Biochemist: The target is a bacterial DUF1330 domain-containing protein: MKVMMQVECRDWDHWKKAYDAHAPVRVGFQQDIFVGHEAENPNNVVLIVEIPSMEAMQEFMQRPDNAKAIADSGVNVESIKVTPLAD

The starting antibody Fv is: VH: QVQLVQSGAEVKKPGASVKVSCKASGYTEEFETTSWVRQAPGQGIEWMGWILPDDIFYNYAQKVQGRVTMTTDRSTSTAYMDLRSLRSDDTAVYYCARKWGRSSVTSGGSGTMEVWGQGTTVTVSS VL: DVVMTQSPLSLPVTLGQPASISCRSSQSLPHNEGNYFLNWFQQRPGQSPRRLIYKASNRPSGVPDRFSGSGSGTDFTLKISRVEAEDVGFYYCMQSVELPYTFGGGTKVEIK

Backbone model:
């Protein structure tokens, strides 16, 4: 299923570098469709990704290796929003 | 405007559990992150944890790790905090708080703990 | 954990006079374009906390303009330009940069 993820980070370039470095953490869980940010605010990250299910997302988000990847990326964790998409 | 209404006061014995509810009413276009804090009698405020909508991601304070479960119910706009294996030092007023809106260029970023519930007094005594 | 230290612990004030509360973090707080993730809350007697200031210096709608926040790095200040009787209560700072979120010990404001 496709989801949109929105998150505030402190610095886009730092976030993007960390995101790319942690790609192995996401293998088998998610496929990236879009990785970018709001045009007028580079620190407002936007992802569109393919995932197995919302239950799988809940389990993945709590994994220690993913929690470390999130912490290393400089995100405001309270800003994380996940929106299921339909076509 | 949004109001957060919490469940009523509870008196518990050591070893019991308590589940506090936090329901949003009024304009609730988006279900946002819920934070939980507590305040022991005559003490300051202690952060207990927070949870994203639909239980996507959550973190608990180390002091309550393993004894607390936070959950959400989007259909009723309600968040829950379940604290187990109660001890006398868990006696406190428990508050929920939610942020309003998402950080963006147009919203200007609202920060955290914008709207607070009225508090739920939990007394743990033998 | 980031330790938040408030001073003073007790602040007797005179009506109509300015008041100032300090909050210091054990480590420099990161920021986004000058927006430090440092918050101020007011708790009037017998009431739940309410937010006064977010991101160090932003005042939400509905908070009187006599309240202002400032600071950077490790040192932050809440100011009340002209104290009113309704300002009695406890004031708390809180960092929301990293988990666990941590509060200062509080400052009791009372009229002398």
């Amino acid at each position: 299923m496709k989801v949109m993820m929105q998150v505030e980070c402190r610095d886009w370039d730092h976030w993007k570098k960390a995101y790319d470095a942690h790609a192995p953490v996401r293998v088998g869980f998610q496929q990236d469709i879009f990785v970018g940010h709001e045009a007028e605010n580079p620190n407002n990250v936007v992802l569109i990704v393919e995932i197995p299910s919302m239950e799988a997302m809940q389990e993945f988000m709590q994994r220690p290796d993913n929690a470390k990847a999130i912490a290393d990326s400089g995100v405001n964790v309270e800003s994380i929003k996940v929106t299921p998409l339909a076509d | 405007q949004v109001q957060l209404v919490q469940s009523g006061a509870e008196v518990k014995k050591p070893g019991a559990s308590v589940k506090v509810s936090c329901k949003a009413s009024g304009y609730t276009e988006e279900f946002e992150t819920t934070s939980w804090v507590r305040q022991a009698p005559g003490q300051g405020i202690e952060w207990m944890g927070w949870i994203l909508p639909d239980d996507i991601f959550y973190n608990y304070a180390q002091k309550v790790q393993g004894r607390v479960t936070m959950t959400t119910d989007r259909s009723t706009s309600t968040a829950y905090m379940d604290l187990r294996s109660l001890r006398s030092d868990d006696t406190a007023v428990y508050y929920c708080a939610r942020k309003w809106g998402r950080s963006s260029v147009t919203s200007g970023g609202s920060g955290t703990m914008e709207v607070w519930g009225q508090g739920t007094t939990v007394t743990v005594s033998s | 954990d980031v330790v938040m230290t408030q001073s003073p612990l007790s602040l007797p004030v005179t009506l109509g006079q300015p008041a100032s509360i300090s909050c210091r973090s054990s480590q420099s707080l990161p920021h986004n374009e000058g927006n430090y993730f440092l918050n101020w809350f007011q708790q009037r007697p017998g009431q739940s906390p309410r937010r006064l200031i977010y991101k160090a210096s932003n005042r939400p709608s509905g908070v009187p303009d006599r309240f202002s926040g400032s600071g950077s790095g490790t040192d932050f200040t809440l100011k009340i330009s002209r104290v009113e009787a309704e300002d009695v209560g406890f004031y708390y700072c809180m960092q929301s940069v990293e988990l666990p979120y941590t509060f200062g010990g509080g400052t009791k404001v009372e009229i002398k």

How does it sit?

Structural biologist: All structures and outcomes here are computed, and none is experimentally confirmed. Numbering runs sequentially along each chain. Heavy CDR-H2 lies against target Met54, Gln58, Met61, Gln62 and Ile80. Heavy Thr33, heavy Thr112 and light Tyr101 hydrogen-bond to target Glu78, while the light chain also reaches target Glu8 and Arg10.

Biochemist: Does heavy D54R with light Y101N outperform the start at binding?

Structural biologist: No, they are predicted to perform alike, so the start remains the parent sequence. In CDR-H2, arginine trades a backbone hydrogen bond to target Gln58 for packing on Met54 and Pro84. In CDR-L3, the shorter asparagine loses the bond to target Glu78. Gains and losses may cancel.

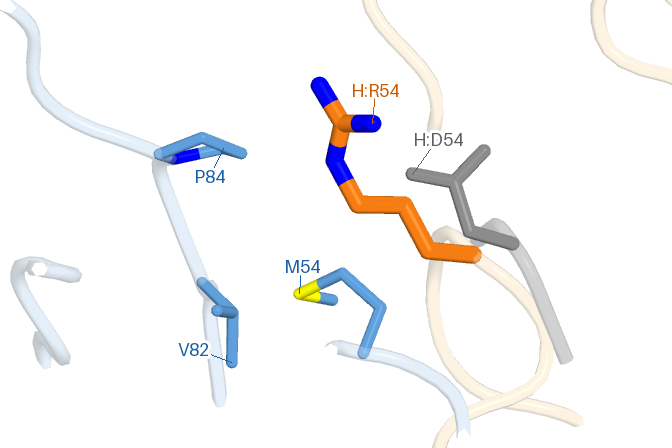
Heavy D54R near target Met54, Val82 and Pro84, with the old side chain gray, the new orange and the target blue. These views use one predicted model apiece and draw its polar contacts as dashes; the discussion ignores those that don't recur across predictions.

Biochemist: If I introduce heavy D55L/F57V, does binding go down?

Structural biologist: Yes, predicted binding drops. Heavy Asp55 only grazed target Gln58, but Phe57 packed against Met61, Gln62, Ile70 and Ile80. Valine may be too small for that surface, though the variant cannot be placed reliably.

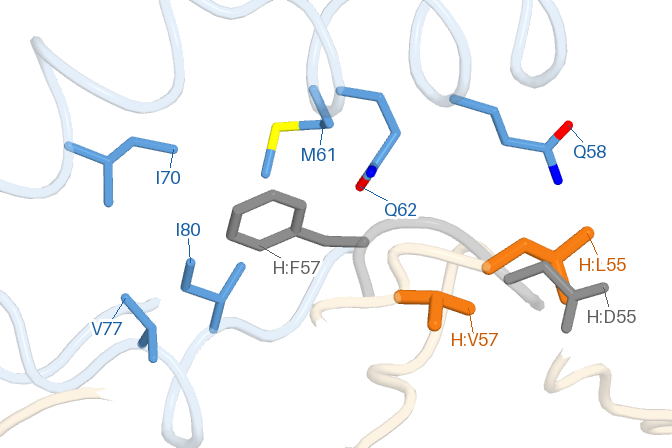
Heavy D55L/F57V overlaid near target Gln58, Met61, Gln62 and Ile80.

Biochemist: Would heavy S107F with light H31F lose grip on the target?

Structural biologist: No, its predicted grip tightens greatly, making this the parent sequence. In CDR-H3, Ser107 had no lasting contact, whereas phenylalanine covers target Gln6, Val7, Glu8, Glu38, Asn44 and Val46. In CDR-L1, His31 brushed target Arg10, whereas phenylalanine packs along Glu8 to Arg10, Val75 and Asn76. Both rings probably bury unused surface, but their shares cannot be separated.

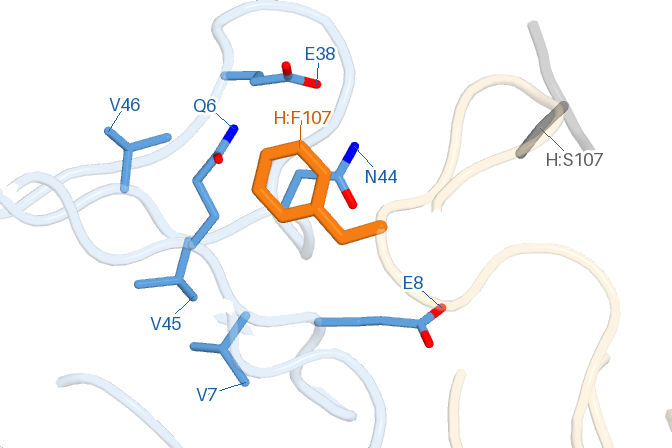
Heavy S107F near target Gln6, Val7, Glu8 and Asn44.

Biochemist: Does heavy L52G/R102K strengthen or weaken the complex?

Structural biologist: It weakens the modelled complex considerably. Glycine removes CDR-H2 Leu52's packing on target Ile80 and may loosen the loop. In CDR-H3, Arg102 sat near the like-charged target Lys81, and lysine makes no stable contact.

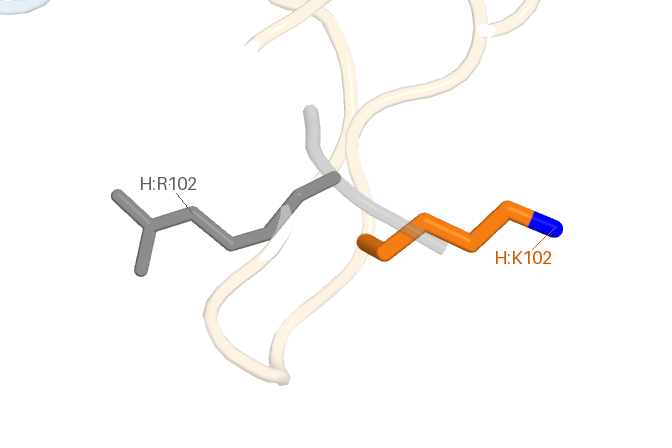
Heavy R102K, with no target residue close enough to draw.

Biochemist: Does heavy F31G/F57G outperform the parent sequence?

Structural biologist: No, it is predicted to underperform badly. Heavy Phe31 in CDR-H1 lay on target Ser79, Ile80 and Lys81, and Phe57 on Met61, Gln62 and Ile70. No dependable pose emerges, but glycines cannot supply that packing.

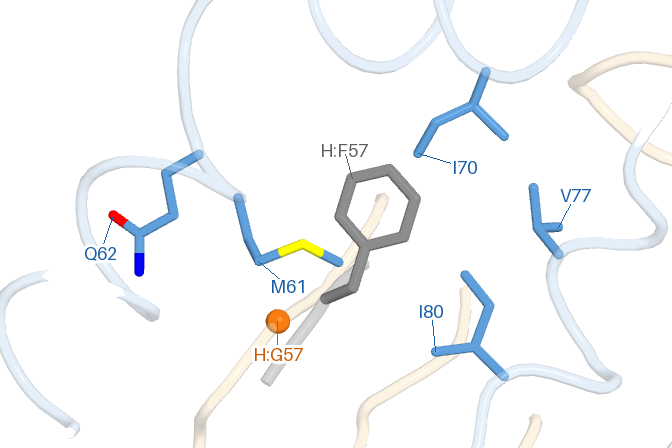
Heavy F57G near target Met61, Gln62 and Ile70.

Biochemist: With heavy F107V and light Y101I, does binding go down?

Structural biologist: Yes, it falls sharply in the prediction, and the pose moves. Valine loses the ring's contacts around target Gln6 to Glu8, suggesting that hydrophobicity without reach is insufficient. Light Ile101 packs on target Val77 and Glu78 but lacks tyrosine's hydrogen-bonding hydroxyl.

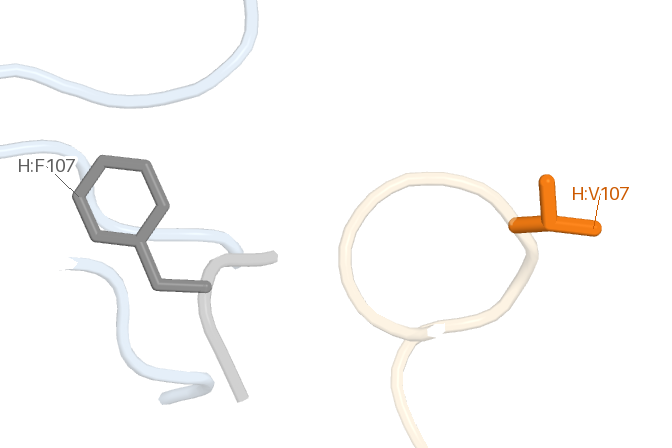
Heavy F107V, with no target residue near enough to draw.

Biochemist: Would heavy F107I/T112E lose grip?

Structural biologist: Yes, its grip is expected to loosen greatly. The pose is uncertain, so I can only infer why. Isoleucine lacks the broad ring, and glutamate would put a negative charge where CDR-H3 Thr112 bonded to target Glu78.

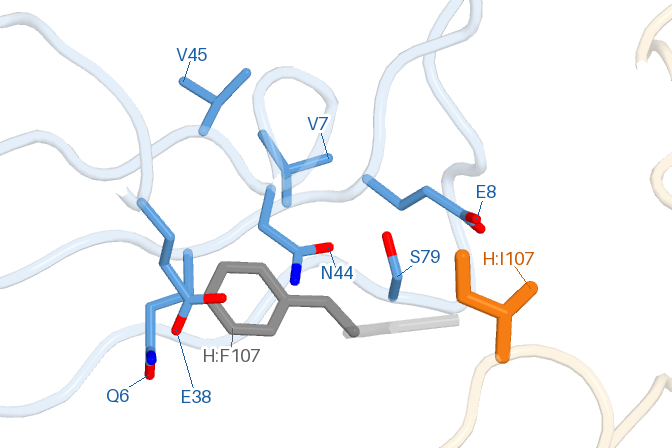
Heavy F107I overlaid near target Gln6, Val7, Glu8 and Asn44.

Biochemist: Does heavy F57N with light L99I strengthen or weaken the complex?

Structural biologist: It weakens it greatly, by prediction. Asparagine keeps target Met61 and hydrogen-bonds to Gln62, but loses Ile70. In CDR-L3, isoleucine loses leucine's contact with target Val77. A polar bond apparently cannot repay the lost nonpolar packing.

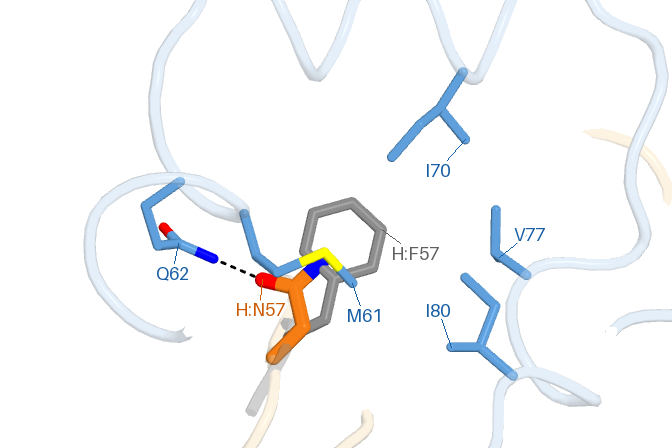
Heavy F57N near target Met61, Gln62 and Ile70.

Biochemist: Does heavy L52V/F57Y outperform the parent sequence?

Structural biologist: No, it underperforms in the prediction. The shorter Val52 meets target Glu78 instead of Ile80. Tyr57 keeps target Met61 and Gln62, exchanging Ile70 for Val77 and Ile80. Plenty of packing remains, so the cause is unclear.

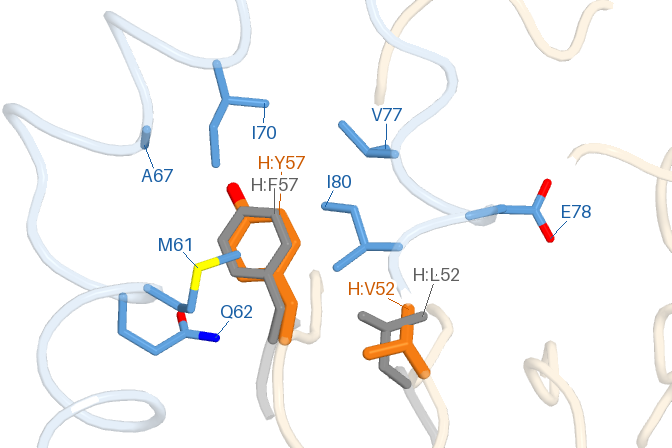
Heavy L52V/F57Y near target Met61, Gln62, Glu78 and Ile80.

Biochemist: If I introduce heavy Y58R/R102H, does binding go down?

Structural biologist: Yes, computed binding drops steeply. Tyr58 in CDR-H2 packed on target Gln62 and made a backbone hydrogen bond to it, while arginine scarcely reaches it. His102 has no persistent contact, so any relief of repulsion from target Lys81 seems insufficient.

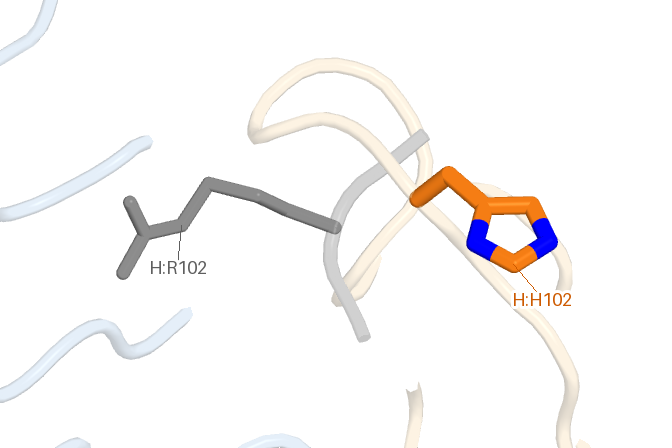
Heavy R102H, with no target residue within drawing range.

Biochemist: Would heavy D54F/I56L lose grip?

Structural biologist: No, its predicted grip tightens, and it becomes the parent sequence. Phe54 gives up the bond to target Gln58 to cover Met54, Val82 and Pro84. Where Ile56 merely skimmed the helix, leucine packs on target Met57, Gln58 and Met61, with a backbone hydrogen bond to Gln62. Heavy Glu32 gains a salt bridge to target Lys81, though heavy Tyr58 leaves Gln62. Together, the replacements seem to suit this largely nonpolar patch.

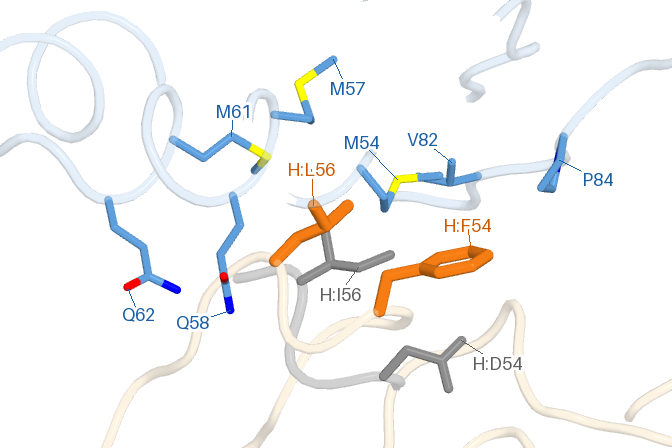
Heavy D54F/I56L near target Met54, Met57, Met61, Val82 and Pro84.

Biochemist: Does heavy L56R with light F31Y strengthen or weaken the complex?

Structural biologist: It is predicted to weaken it substantially, leaving no trustworthy pose. Arginine may bring charge against the target methionines that leucine covered. Tyrosine's hydroxyl might not fit where light Phe31 lay along target Glu8 to Arg10. Either could be responsible.

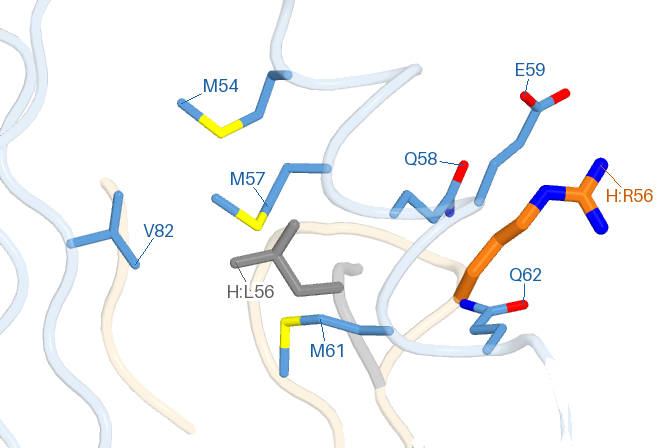
Heavy L56R overlaid near target Met57, Gln58, Met61 and Gln62.

Biochemist: Does heavy E32L/G111S outperform the parent sequence?

Structural biologist: No, it is expected to underperform. In CDR-H1, leucine still packs on target Lys81 but cannot form the salt bridge. Neither residue at CDR-H3 position 111 holds a contact. Light Glu98 also loses its bridge to target Arg10, so lost charge pairing is a plausible cause.

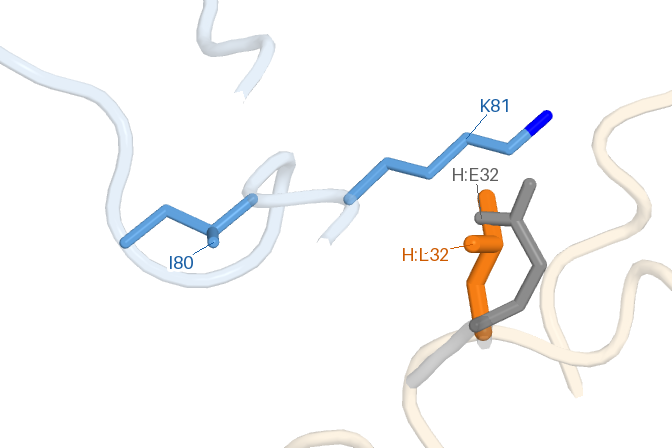
Heavy E32L near target Ile80 and Lys81.

Biochemist: With heavy T33M and light F37L, does binding go down?

Structural biologist: Yes, modelled binding declines. In CDR-H1, methionine packs on target Val77 and Glu78 but forfeits threonine's hydrogen bond to the Glu78 backbone. CDR-L1 position 37 stays peripheral with either residue. The bridge to target Lys81 also disappears, perhaps because the bulkier methionine disturbs its neighbours.

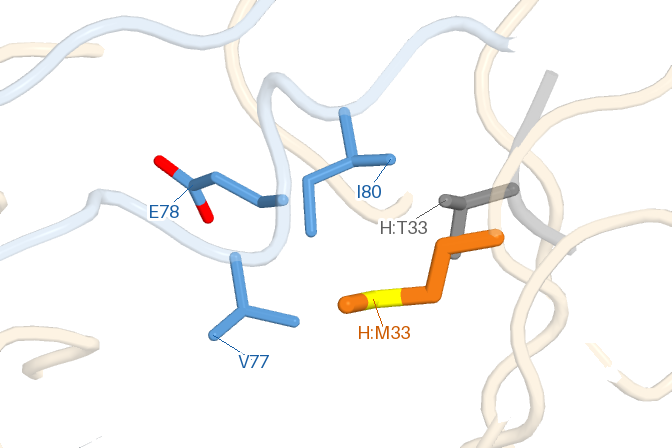
Heavy T33M near target Val77, Glu78 and Ile80.

Biochemist: Would light F31D/Y101T lose grip?

Structural biologist: Yes, its predicted grip loosens greatly, and the binder shifts. Aspartate hardly meets target Arg10, despite their opposite charges, and abandons the ring's other contacts. Thr101 still bonds to and packs on target Glu78, which points to the lost ring without proving it.

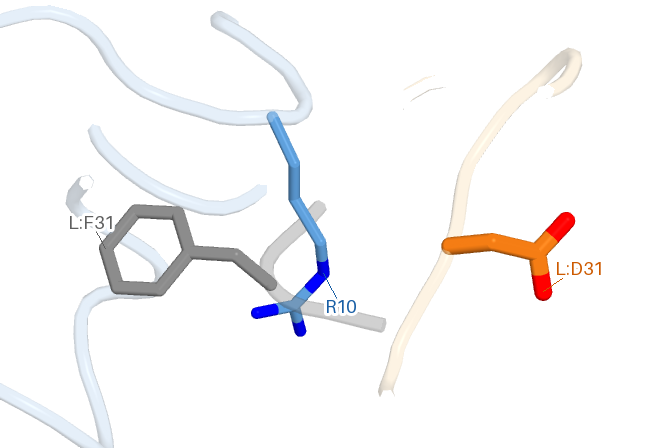
Light F31D near target Arg10.

Biochemist: Which design is best overall?

Structural biologist: The one carrying heavy D54F/I56L/S107F and light H31F. It is predicted to bind far better than the start, with moderate confidence in its interface.

Its sequence is: VH: QVQLVQSGAEVKKPGASVKVSCKASGYTEEFETTSWVRQAPGQGIEWMGWILPFDLFYNYAQKVQGRVTMTTDRSTSTAYMDLRSLRSDDTAVYYCARKWGRSSVTFGGSGTMEVWGQGTTVTVSS VL: DVVMTQSPLSLPVTLGQPASISCRSSQSLPFNEGNYFLNWFQQRPGQSPRRLIYKASNRPSGVPDRFSGSGSGTDFTLKISRVEAEDVGFYYCMQSVELPYTFGGGTKVEIK

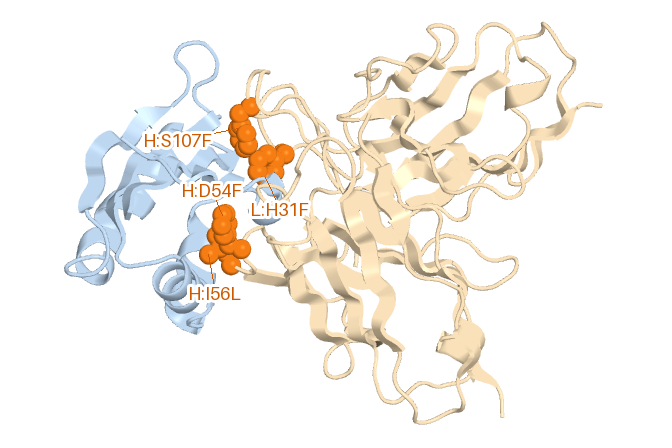
The final complex, with the target pale blue, the binder pale orange and the changed side chains as orange spheres.

Biochemist: What does this target want from a binder?

Structural biologist: The predictions favor broad nonpolar side chains on either side of a polar anchor. Heavy Phe107 and light Phe31 cover the target strand and loop from Gln6 to Arg10. Heavy Phe54, Leu56 and Phe57 cover the target's methionine-rich helix and nearby Val82 and Pro84, with heavy Leu52 on Ile80.

Target Glu78 takes hydrogen bonds from heavy Thr33, heavy Thr112 and light Tyr101, although the last can be lost without a net predicted cost when paired with heavy D54R. Opposite charges complete the interface: heavy Glu32 for target Lys81, light Lys55 for Glu8 and light Glu98 for Arg10.

Every variant had paired replacements, so single positions remain inferences. Still, the predictions argue against shrinking the rings or heavy Leu52, adding charge at heavy 56 or light 31, placing an acid beside target Glu78, or assuming that tyrosine can stand in for phenylalanine.